# Designing a minibinder against a phospholipase/carboxylesterase

The target, a phospholipase/carboxylesterase from Desulfocurvibacter africanus: MAHSVRAFHPSGSRVTLQYLLHFPSGALEGDWPLAIFLHGAGERGDDPRLLLRQGLPRHAEAHAKDLPFLLVSPQCPDWSSWQQHLGHVEELLEVVMAEHPVDPDRIYLTGISMGGFGAWFLGTERPERFAAVAPICGYGPEALGFPERVCALRQVPVWAFHGAKDTVVPAEESRKLVDALRLCGGDVRLTIYPDVGHDSWTQTYDDPELYDWMLAQRKSRAVEGEPKQSRML

The starting binder, a helical miniprotein of 85 residues: MSRFTPEERAELRLLVRKVQRRADELLEEALERGVNGEELRQAIEEFWDQMFEVNFIATFEEIKRKIPEAVEEFIERLEELLERQ

Predicted structure:
């Protein structure tokens, strides 16, 4: 078994969040990059081993010898979605960073389906936290300020993925968010798989290019908001 | 970009908040009283499937109708499970 099962009790809450940790390969020196993975609707519950069925934890279990970051995989309780647990995930991140040698400039956020929404939502709530965001078959509810809300990520690299034949979440949901982020000057990519349905995450997480891209990203500590001096002509 | 006006989006946000509170109280009671297992899980899954589909409905008036309907179905299901407890 390549994972550790943990439980977290958020401050001022009756909720217990189960989560998995997958540790980086033993050759990694210095402070570790960290990835947070947000699962889809089918993996809700109070048995975090369910998370091993899909997405990044499934990939990490099969590739434990080569894992290039600490992976944190919280489980959303049965009665809820990620909207109700953003603060709990933030608090969990603080606990994990206090217990492990994490590089705070190399924190990555990713998720699938309901967790793809979670990645867009948490990313836009705390853009200063993440070096990169990779939402897969995600969406953004208009009642929560999407698509315009994505402009909070204009200084955070984003790579969105979707299956063209997805009948659960239309691929247009990703196009809408990516187009809005491009319009406000974001660094954003979109990969549409032409013959793929709802499971666009298995292929994505099995592709080494995703991890090469993530690990190339580091948070800027440059002075935010200062105008760049314009060149004449 | 947005299918709806800012006023319409604000109305949807308030509607979701109002109806979600009604359902949350019954769900919390069901969990506290130990109404567990496959029937509760199925009811929760059906509710979230309906609420998920709301995100893709094109018309404002249809969304306004569908949200209370989904919540009402969920409440009825929870009440049935609580009565059999």
């Amino acid at each position: 078994m390549a994972h550790s099962v943990r439980a977290f009790h958020p401050s001022g809450s009756r909720v217990t969040l189960q989560y998995l940790l997958h540790f980086p390969s033993g050759a990694l020196e210095g402070d570790w990059p960290l990835a947070i993975f947000l699962h889809g609707a089918g993996e809700r519950g109070d048995d975090p081993r369910l998370l091993l069925r899909q997405g990044l934890p499934r990939h990490a279990e099969a590739h434990a010898k080569d894992l290039p970051f600490l992976l944190v995989s919280p489980q959303c309780p049965d009665w809820s979605s990620w909207q109700q647990h953003l603060g709990h995930v933030e608090e969990l991140l603080e606990v994990v960073m206090a217990e492990h040698p994490v590089d705070p400039d190399r924190i990555y956020l990713t998720g699938i389906s309901m967790g793809g929404f979670g990645a867009w939502f948490l990313g836009t709530e705390r853009p200063e936290r993440f070096a990169a965001v990779a939402p897969i078959c995600g969406y953004g509810p208009e009642a929560l300020g999407f698509p315009e809300r994505v402009c909070a990520l204009r200084q955070v690299p984003v790579w969105a993925f979707h299956g063209a034949k997805d009948t659960v979440v239309p691929a247009e949901e990703s196009r809408k968010l990516v187009d809005a982020l491009r319009l406000c000057g974001g660094d954003v990519r979109l990969t549409i798989y032409p013959d793929v349905g709802h499971d666009s995450w298995t292929q994505t997480y099995d592709d080494p290019e995703l991890y090469d891209w993530m690990l190339a990203q580091r948070k800027s500590r440059a002075v935010e908001g200062e105008p760049k001096q314009s060149r004449m002509l | 970009m947005s299918r709806f006006t800012p006023e319409e989006r604000a109305e949807l946000r308030l509607l979701v908040r109002k109806v979600q509170r009604r359902a949350d109280e019954l769900l919390e009671e069901a969990l506290e009283r130990g109404v567990n297992g496959e029937e509760l899980r199925q009811a929760i899954e059906e509710f979230w499937d309906q609420m998920f589909e709301v995100n893709f409905i094109a018309t404002f008036e249809e969304i306004k109708r569908k949200i209370p309907e989904a919540v009402e179905e969920f409440i009825e299901r929870l009440e049935e499970l609580l009565e059999r407890q």

The site on the target is made mostly of loops. One stretch, from Asp78 to Gln84, sets the aromatic Trp79 among polar neighbors. A second, from Tyr139 to Glu148, includes the small Ala143 and the acidic Glu142. A third offers the nonpolar Val168, Val169 and Pro170, followed by the charged Glu173 and Lys176.

All structures and binding effects here are computed, not measured, and may be mistaken. Each trial makes one or two swaps in the current lead, the best design so far. The first lead is the starting binder, which cannot be placed reliably on the target.

## Trial 1: Arg9 to Lys

If the binder undergoes the swap of Arg9 to Lys, its complex with the target is predicted to form about as readily. This position in the first helix keeps its positive charge. Neither version has a dependable pose, so there are no contacts to compare, and the starting binder remains the lead.

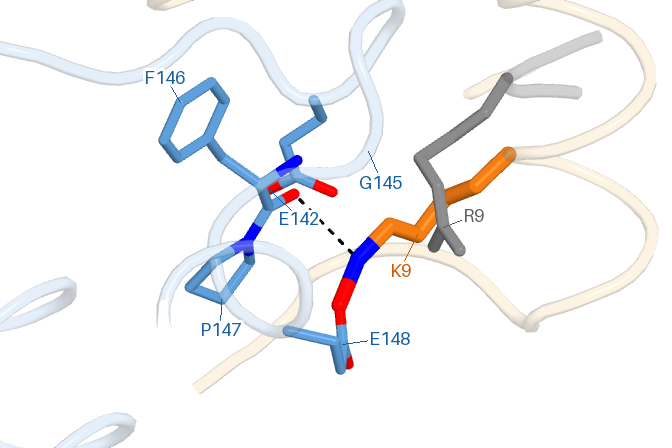
Binder Arg9 (gray) to Lys (orange), with target residues including Glu142, Phe146 and Glu148 in blue. Throughout, dashed lines are the polar contacts of just the one model drawn; the text follows the consensus of the predictions, so the two can differ.

## Trial 2: Phe4 to Pro

Phe4 to Pro, modelled against the target: unfavorable. Proline removes an aromatic ring and a backbone NH from the binder's opening loop and restricts its shape. Any of these might matter, but the placement is uncertain before and after. The swap is dropped.

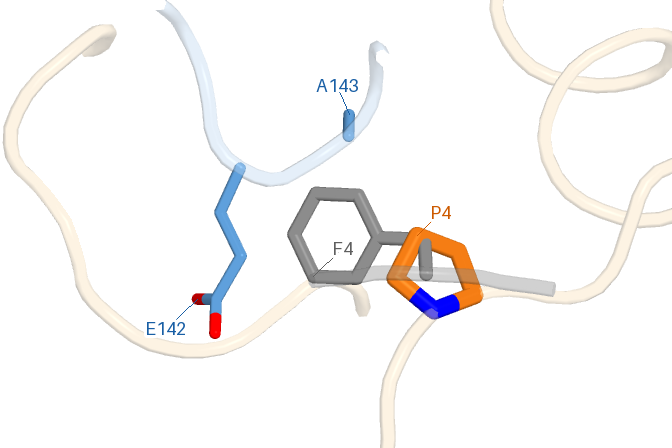
Binder Phe4 to Pro near target Glu142 and Ala143, with the old binder laid onto the new pose.

## Trial 3: Leu27 to Val and Leu31 to Trp

Honestly, the mutant with Leu27 to Val and Leu31 to Trp looks like an improvement in predicted binding. The binder now takes a definite position, with both new side chains of its first helix resting against target Trp79. An indole ring offers a broad surface for nonpolar packing, which plausibly helps locate the helix. Neither swap can take the credit alone, and both enter the current lead.

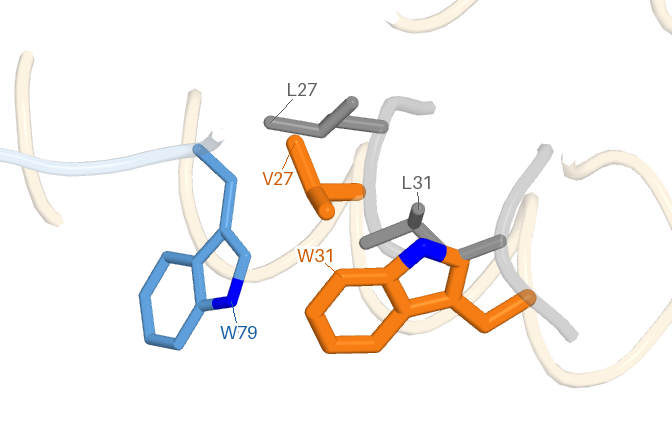
Binder Leu27 to Val and Leu31 to Trp, beside target Trp79.

## Trial 4: Ala23 to Tyr and Val54 to Ala

With Ala23 to Tyr and Val54 to Ala, the complex is expected to form more readily. Binder Ala23, in the first helix, makes no lasting contact, whereas tyrosine reaches target Trp79, packs against it and hydrogen-bonds to its backbone. Position 54, in the binder's second helix, stays off the target in both versions.

Binder Arg41 loses its packing and salt bridge with target Asp78, yet the pair comes out ahead. The tyrosine is the more visible explanation, though it is not tested alone. Both swaps are carried forward.

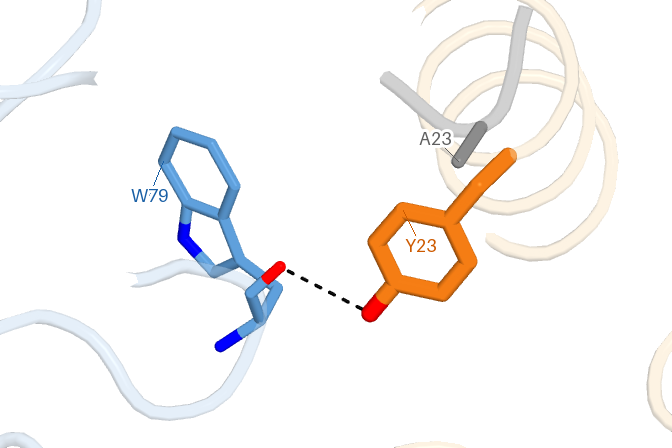
Binder Ala23 to Tyr, beside target Trp79.

## Trial 5: Arg9 to Phe and Trp48 to Leu

The prediction for Arg9 to Phe with Trp48 to Leu: strongly unfavorable. In the current lead, Arg9 forms a salt bridge with target Glu148. Binder Trp48, in the second helix, lies against target Arg44, Trp79, Ser80, Ser81 and Gln84, and hydrogen-bonds to the Trp79 backbone.

The mutant no longer docks convincingly. Phenylalanine has no charge, and leucine lacks both the breadth and the ring NH of tryptophan, so either loss could be responsible. Neither swap is kept.

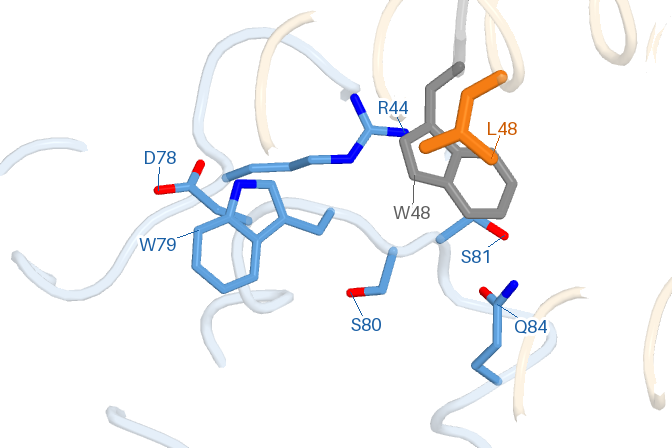
Binder Trp48 to Leu, among target Arg44, Trp79, Ser80, Ser81 and Gln84.

## Trial 6: Arg3 to Thr and Phe4 to Arg

The mutant with Arg3 to Thr and Phe4 to Arg looks like a step backward in modelled binding. Binder Arg3 holds target Glu142 through packing, a salt bridge and a backbone hydrogen bond, although it sits near the like-charged target Lys176. Threonine keeps none of these contacts.

The new Arg4 packs against Glu142, as phenylalanine does, and adds a salt bridge to it, while binder Arg41 regains its bridge to target Asp78. Apparently, moving the charge one place along the loop does not repay what is lost. The lead is unchanged.

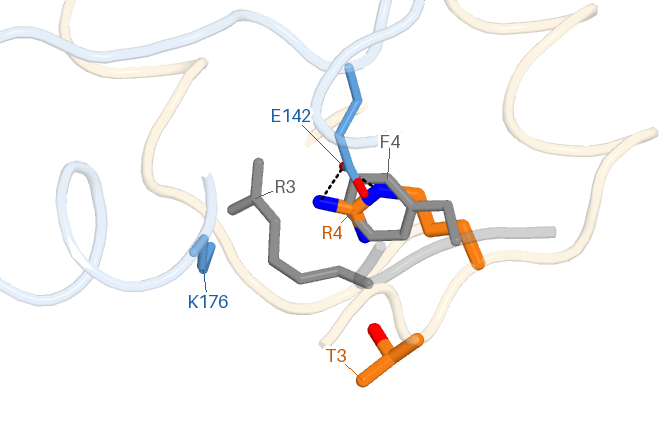
Binder Arg3 to Thr and Phe4 to Arg, with target Glu142 and Lys176.

## Trial 7: Val27 to Arg

If the binder takes Val27 to Arg, the complex is predicted to form more readily. Valine only grazes target Trp79, while arginine packs against it. A long side chain ending in a flat, positive group suits an electron-rich aromatic ring, so reach and perhaps a cation–π attraction may explain the gain. Arg27 joins the current lead.

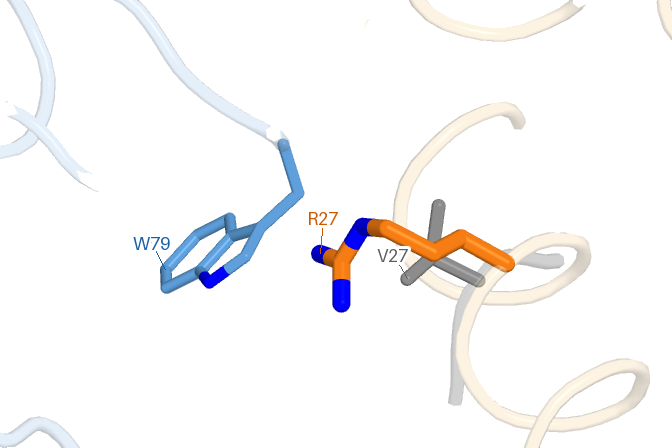
Binder Val27 to Arg, beside target Trp79.

## Trial 8: Phe4 to Tyr and Arg9 to Lys

Phe4 to Tyr with Arg9 to Lys, computed against the target: favorable. Tyr4 preserves the packing on target Glu142 and adds a backbone hydrogen bond to it. Lys9 keeps the salt bridge with target Glu148, and also leans on Glu142 and hydrogen-bonds to the backbone of target Phe146.

Nearby, binder Ser2 moves its hydrogen bond from Glu142 to Glu148, and binder Arg3 gains a salt bridge with target Glu173. The whole loop seems to settle differently. Lys9 made no clear difference in the starting binder, and its share here cannot be separated from that of Tyr4. Both are kept.

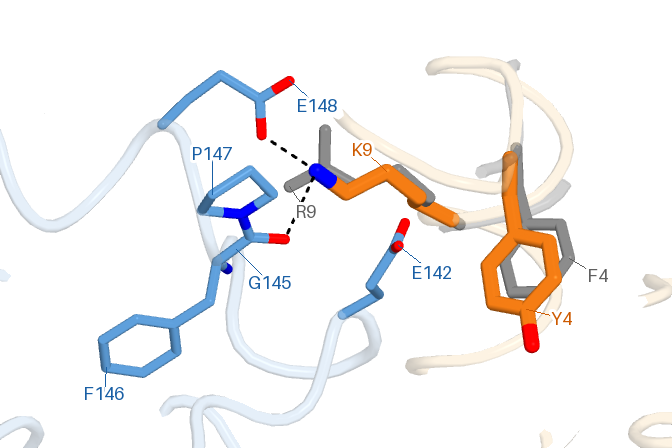
Binder Phe4 to Tyr and Arg9 to Lys, with target Glu142, Phe146 and Glu148.

## Trial 9: Arg3 to Lys and Arg13 to Leu

Honestly, the mutant with Arg3 to Lys and Arg13 to Leu looks like a large step backward in predicted binding. In the lead, Arg3 engages target Glu142 and Glu173, while Arg13, in the first helix, just brushes target Ala143. The mutant has no trustworthy pose, and this pair alone cannot show which swap is responsible. Both are discarded.

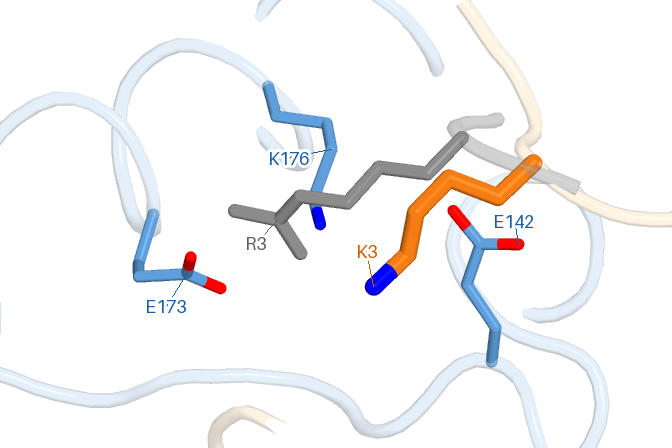
Binder Arg3 to Lys, with target Glu142, Glu173 and Lys176.

## Trial 10: Arg13 to Leu

With Arg13 to Leu alone, the complex is expected to form far less readily. Both side chains make only glancing contact with target Ala143, so direct contacts do not explain the drop. Elsewhere, binder Ser2 loses its hydrogen bond to target Glu148, and binder Arg3 its salt bridge to target Glu173.

Arg13 may help position the opening loop or supply positive charge near an acidic surface. Its loss could also account for the previous trial, and the lead retains it.

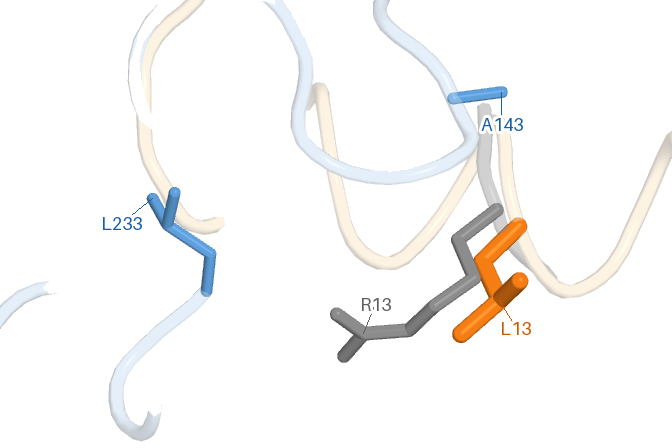
Binder Arg13 to Leu, with target Ala143 and Leu233.

## Trial 11: Arg3 to Lys and Glu53 to Leu

The prediction for Arg3 to Lys with Glu53 to Leu: strongly unfavorable. The binder loses its well-defined placement, in which Arg3 meets target Glu142 and Glu173. Glu53, in the binder's second helix, has no persistent target contact in the lead, so any role it plays is probably indirect. The lead stands.

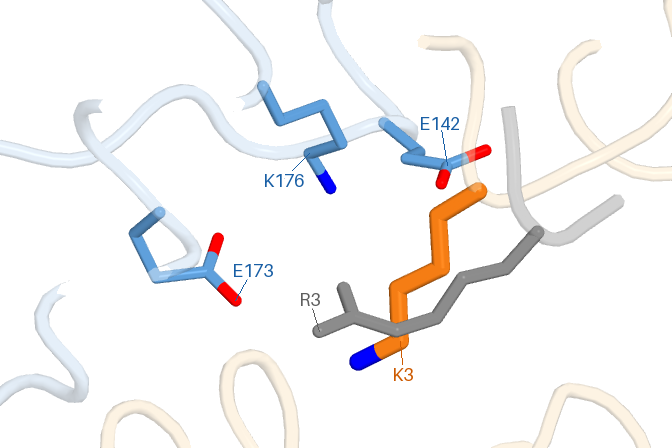
Binder Arg3 to Lys near target Glu142, Glu173 and Lys176, with the variant laid onto the earlier design's pose.

## Trial 12: Arg3 to Lys

On its own, the Arg3 to Lys mutant looks like a wash in modelled binding. Lysine keeps the packing and backbone hydrogen bond with target Glu142 and remains near target Lys176, but lacks the bridge to Glu173. Binder Ser2 trades target Glu148 for Glu142 and packs against Pro147, while binder Met1 meets target Leu183.

Since lysine is tolerated, the previous drop points to Glu53 to Leu, alone or in combination with it. The lead keeps Arg3.

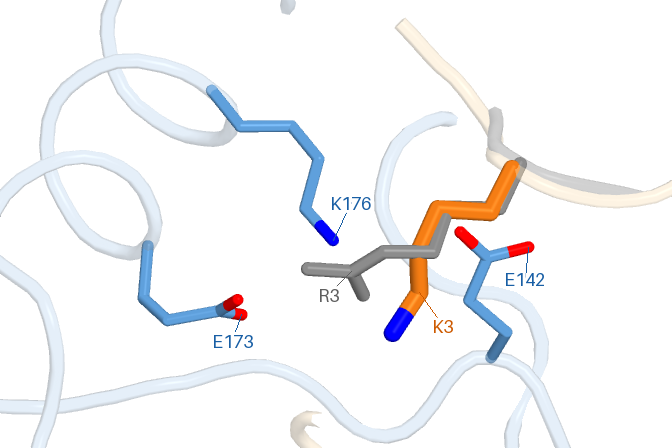
Binder Arg3 to Lys, beside target Glu142, Glu173 and Lys176.

## Trial 13: Met1 to Leu and Glu79 to Asn

If the binder undergoes Met1 to Leu and Glu79 to Asn, the complex is predicted to form about as readily. Met1 skims target Glu142, Pro147 and Lys176, whereas leucine rests on target Asp179 and Ala180. Binder position 79, in the third helix, makes no stable contact either way. Packing at a presumably mobile chain end may be worth little. Neither swap is adopted.

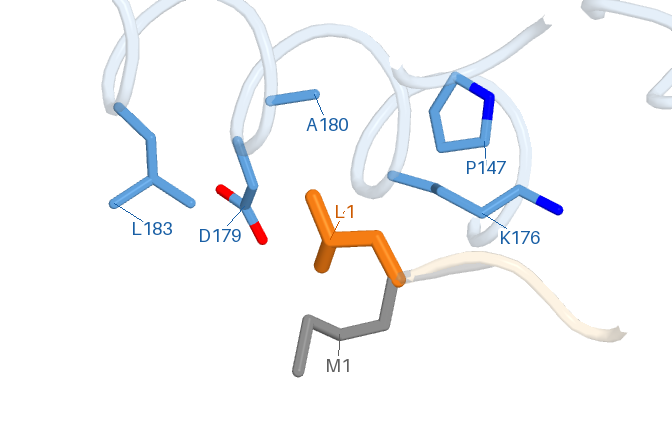
Binder Met1 to Leu, with target Pro147, Lys176, Asp179 and Ala180.

## Trial 14: Val16 to Ile and Ile57 to Ser

Val16 to Ile with Ile57 to Ser, modelled against the target: unfavorable. Val16, in the binder's first helix, sits against target Ala143, but the larger isoleucine scarcely meets it. Binder Leu12 also loses its packing there, although Lys9 gains a salt bridge with target Glu142.

The extra bulk may disturb how the helix sits. Binder loop position 57 has no steady contact either way, but serine there could affect the fold. Both swaps are dropped.

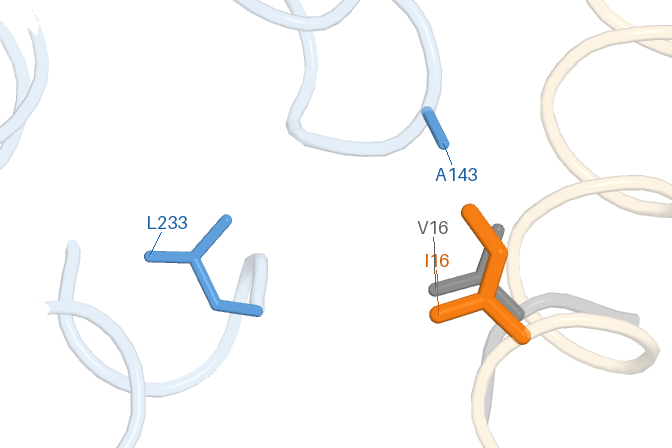
Binder Val16 to Ile, with target Ala143 and Leu233.

## Trial 15: Met1 to Leu and Val16 to Ile

Honestly, the mutant with Met1 to Leu and Val16 to Ile looks like a large step backward in predicted binding. Like methionine, Leu1 makes only faint contacts, here with target Pro147, Lys176 and Leu183. Ile16 again loosens the packing on target Ala143. Its presence in two losing pairs makes it the likelier cause, but it is never isolated, and these modest contact changes do not explain the size of the loss. The lead stays as it is.

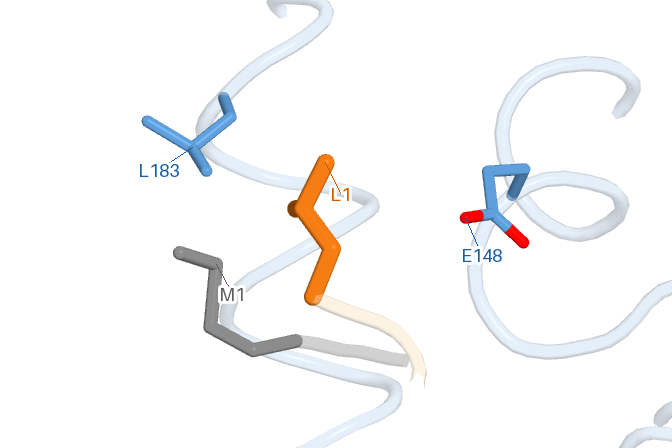
Binder Met1 to Leu, with target Glu148 and Leu183.

## The final design

The best design is the lead from trial 8, carrying Tyr4, Lys9, Tyr23, Arg27, Trp31 and Ala54. It is predicted to bind far better than the start, with a confidently modelled interface.

Its sequence: MSRYTPEEKAELRLLVRKVQRRYDELREEAWERGVNGEELRQAIEEFWDQMFEANFIATFEEIKRKIPEAVEEFIERLEELLERQ

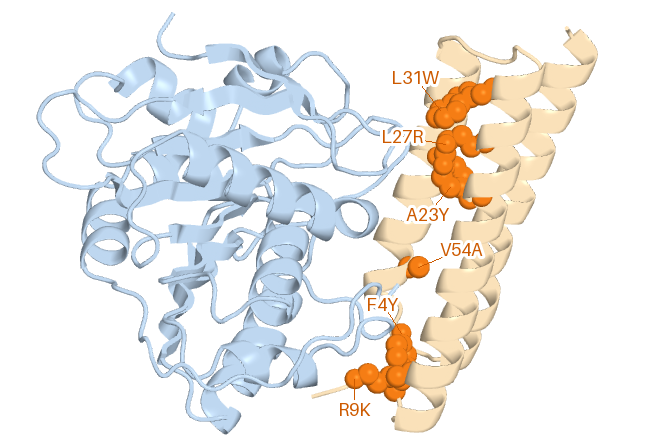
The final complex, with the target pale blue, the binder pale orange and the side chains that differ from the start as orange spheres.

## What this target wants from a binder

Around target Trp79, the predictions favor long or aromatic side chains. Binder Arg27 and Ile44 pack against it, Tyr23 and Trp48 hydrogen-bond to its backbone, and Arg41 pairs with neighboring target Asp78. Binder Phe52, Asn55 and Phe56 cover the patch around target Tyr139 and Val169, though no trial tests them.

At target Glu142, Glu148 and Glu173, the predictions favor positive charge and hydrogen bonding: arginine or lysine at binder position 3, and Tyr4 together with Lys9. Target Ala143 is met by the nonpolar binder residues Leu12 and Val16, and extra bulk at 16 is suspect.

The clearest swap to avoid is Arg13 to Leu. The predictions also disfavor proline at 4 in the starting binder and, on the evidence of paired swaps, removing the charge at binder positions 3, 9 or 53 or the ring at 48. A residue that hardly contacts this target is not necessarily free to change.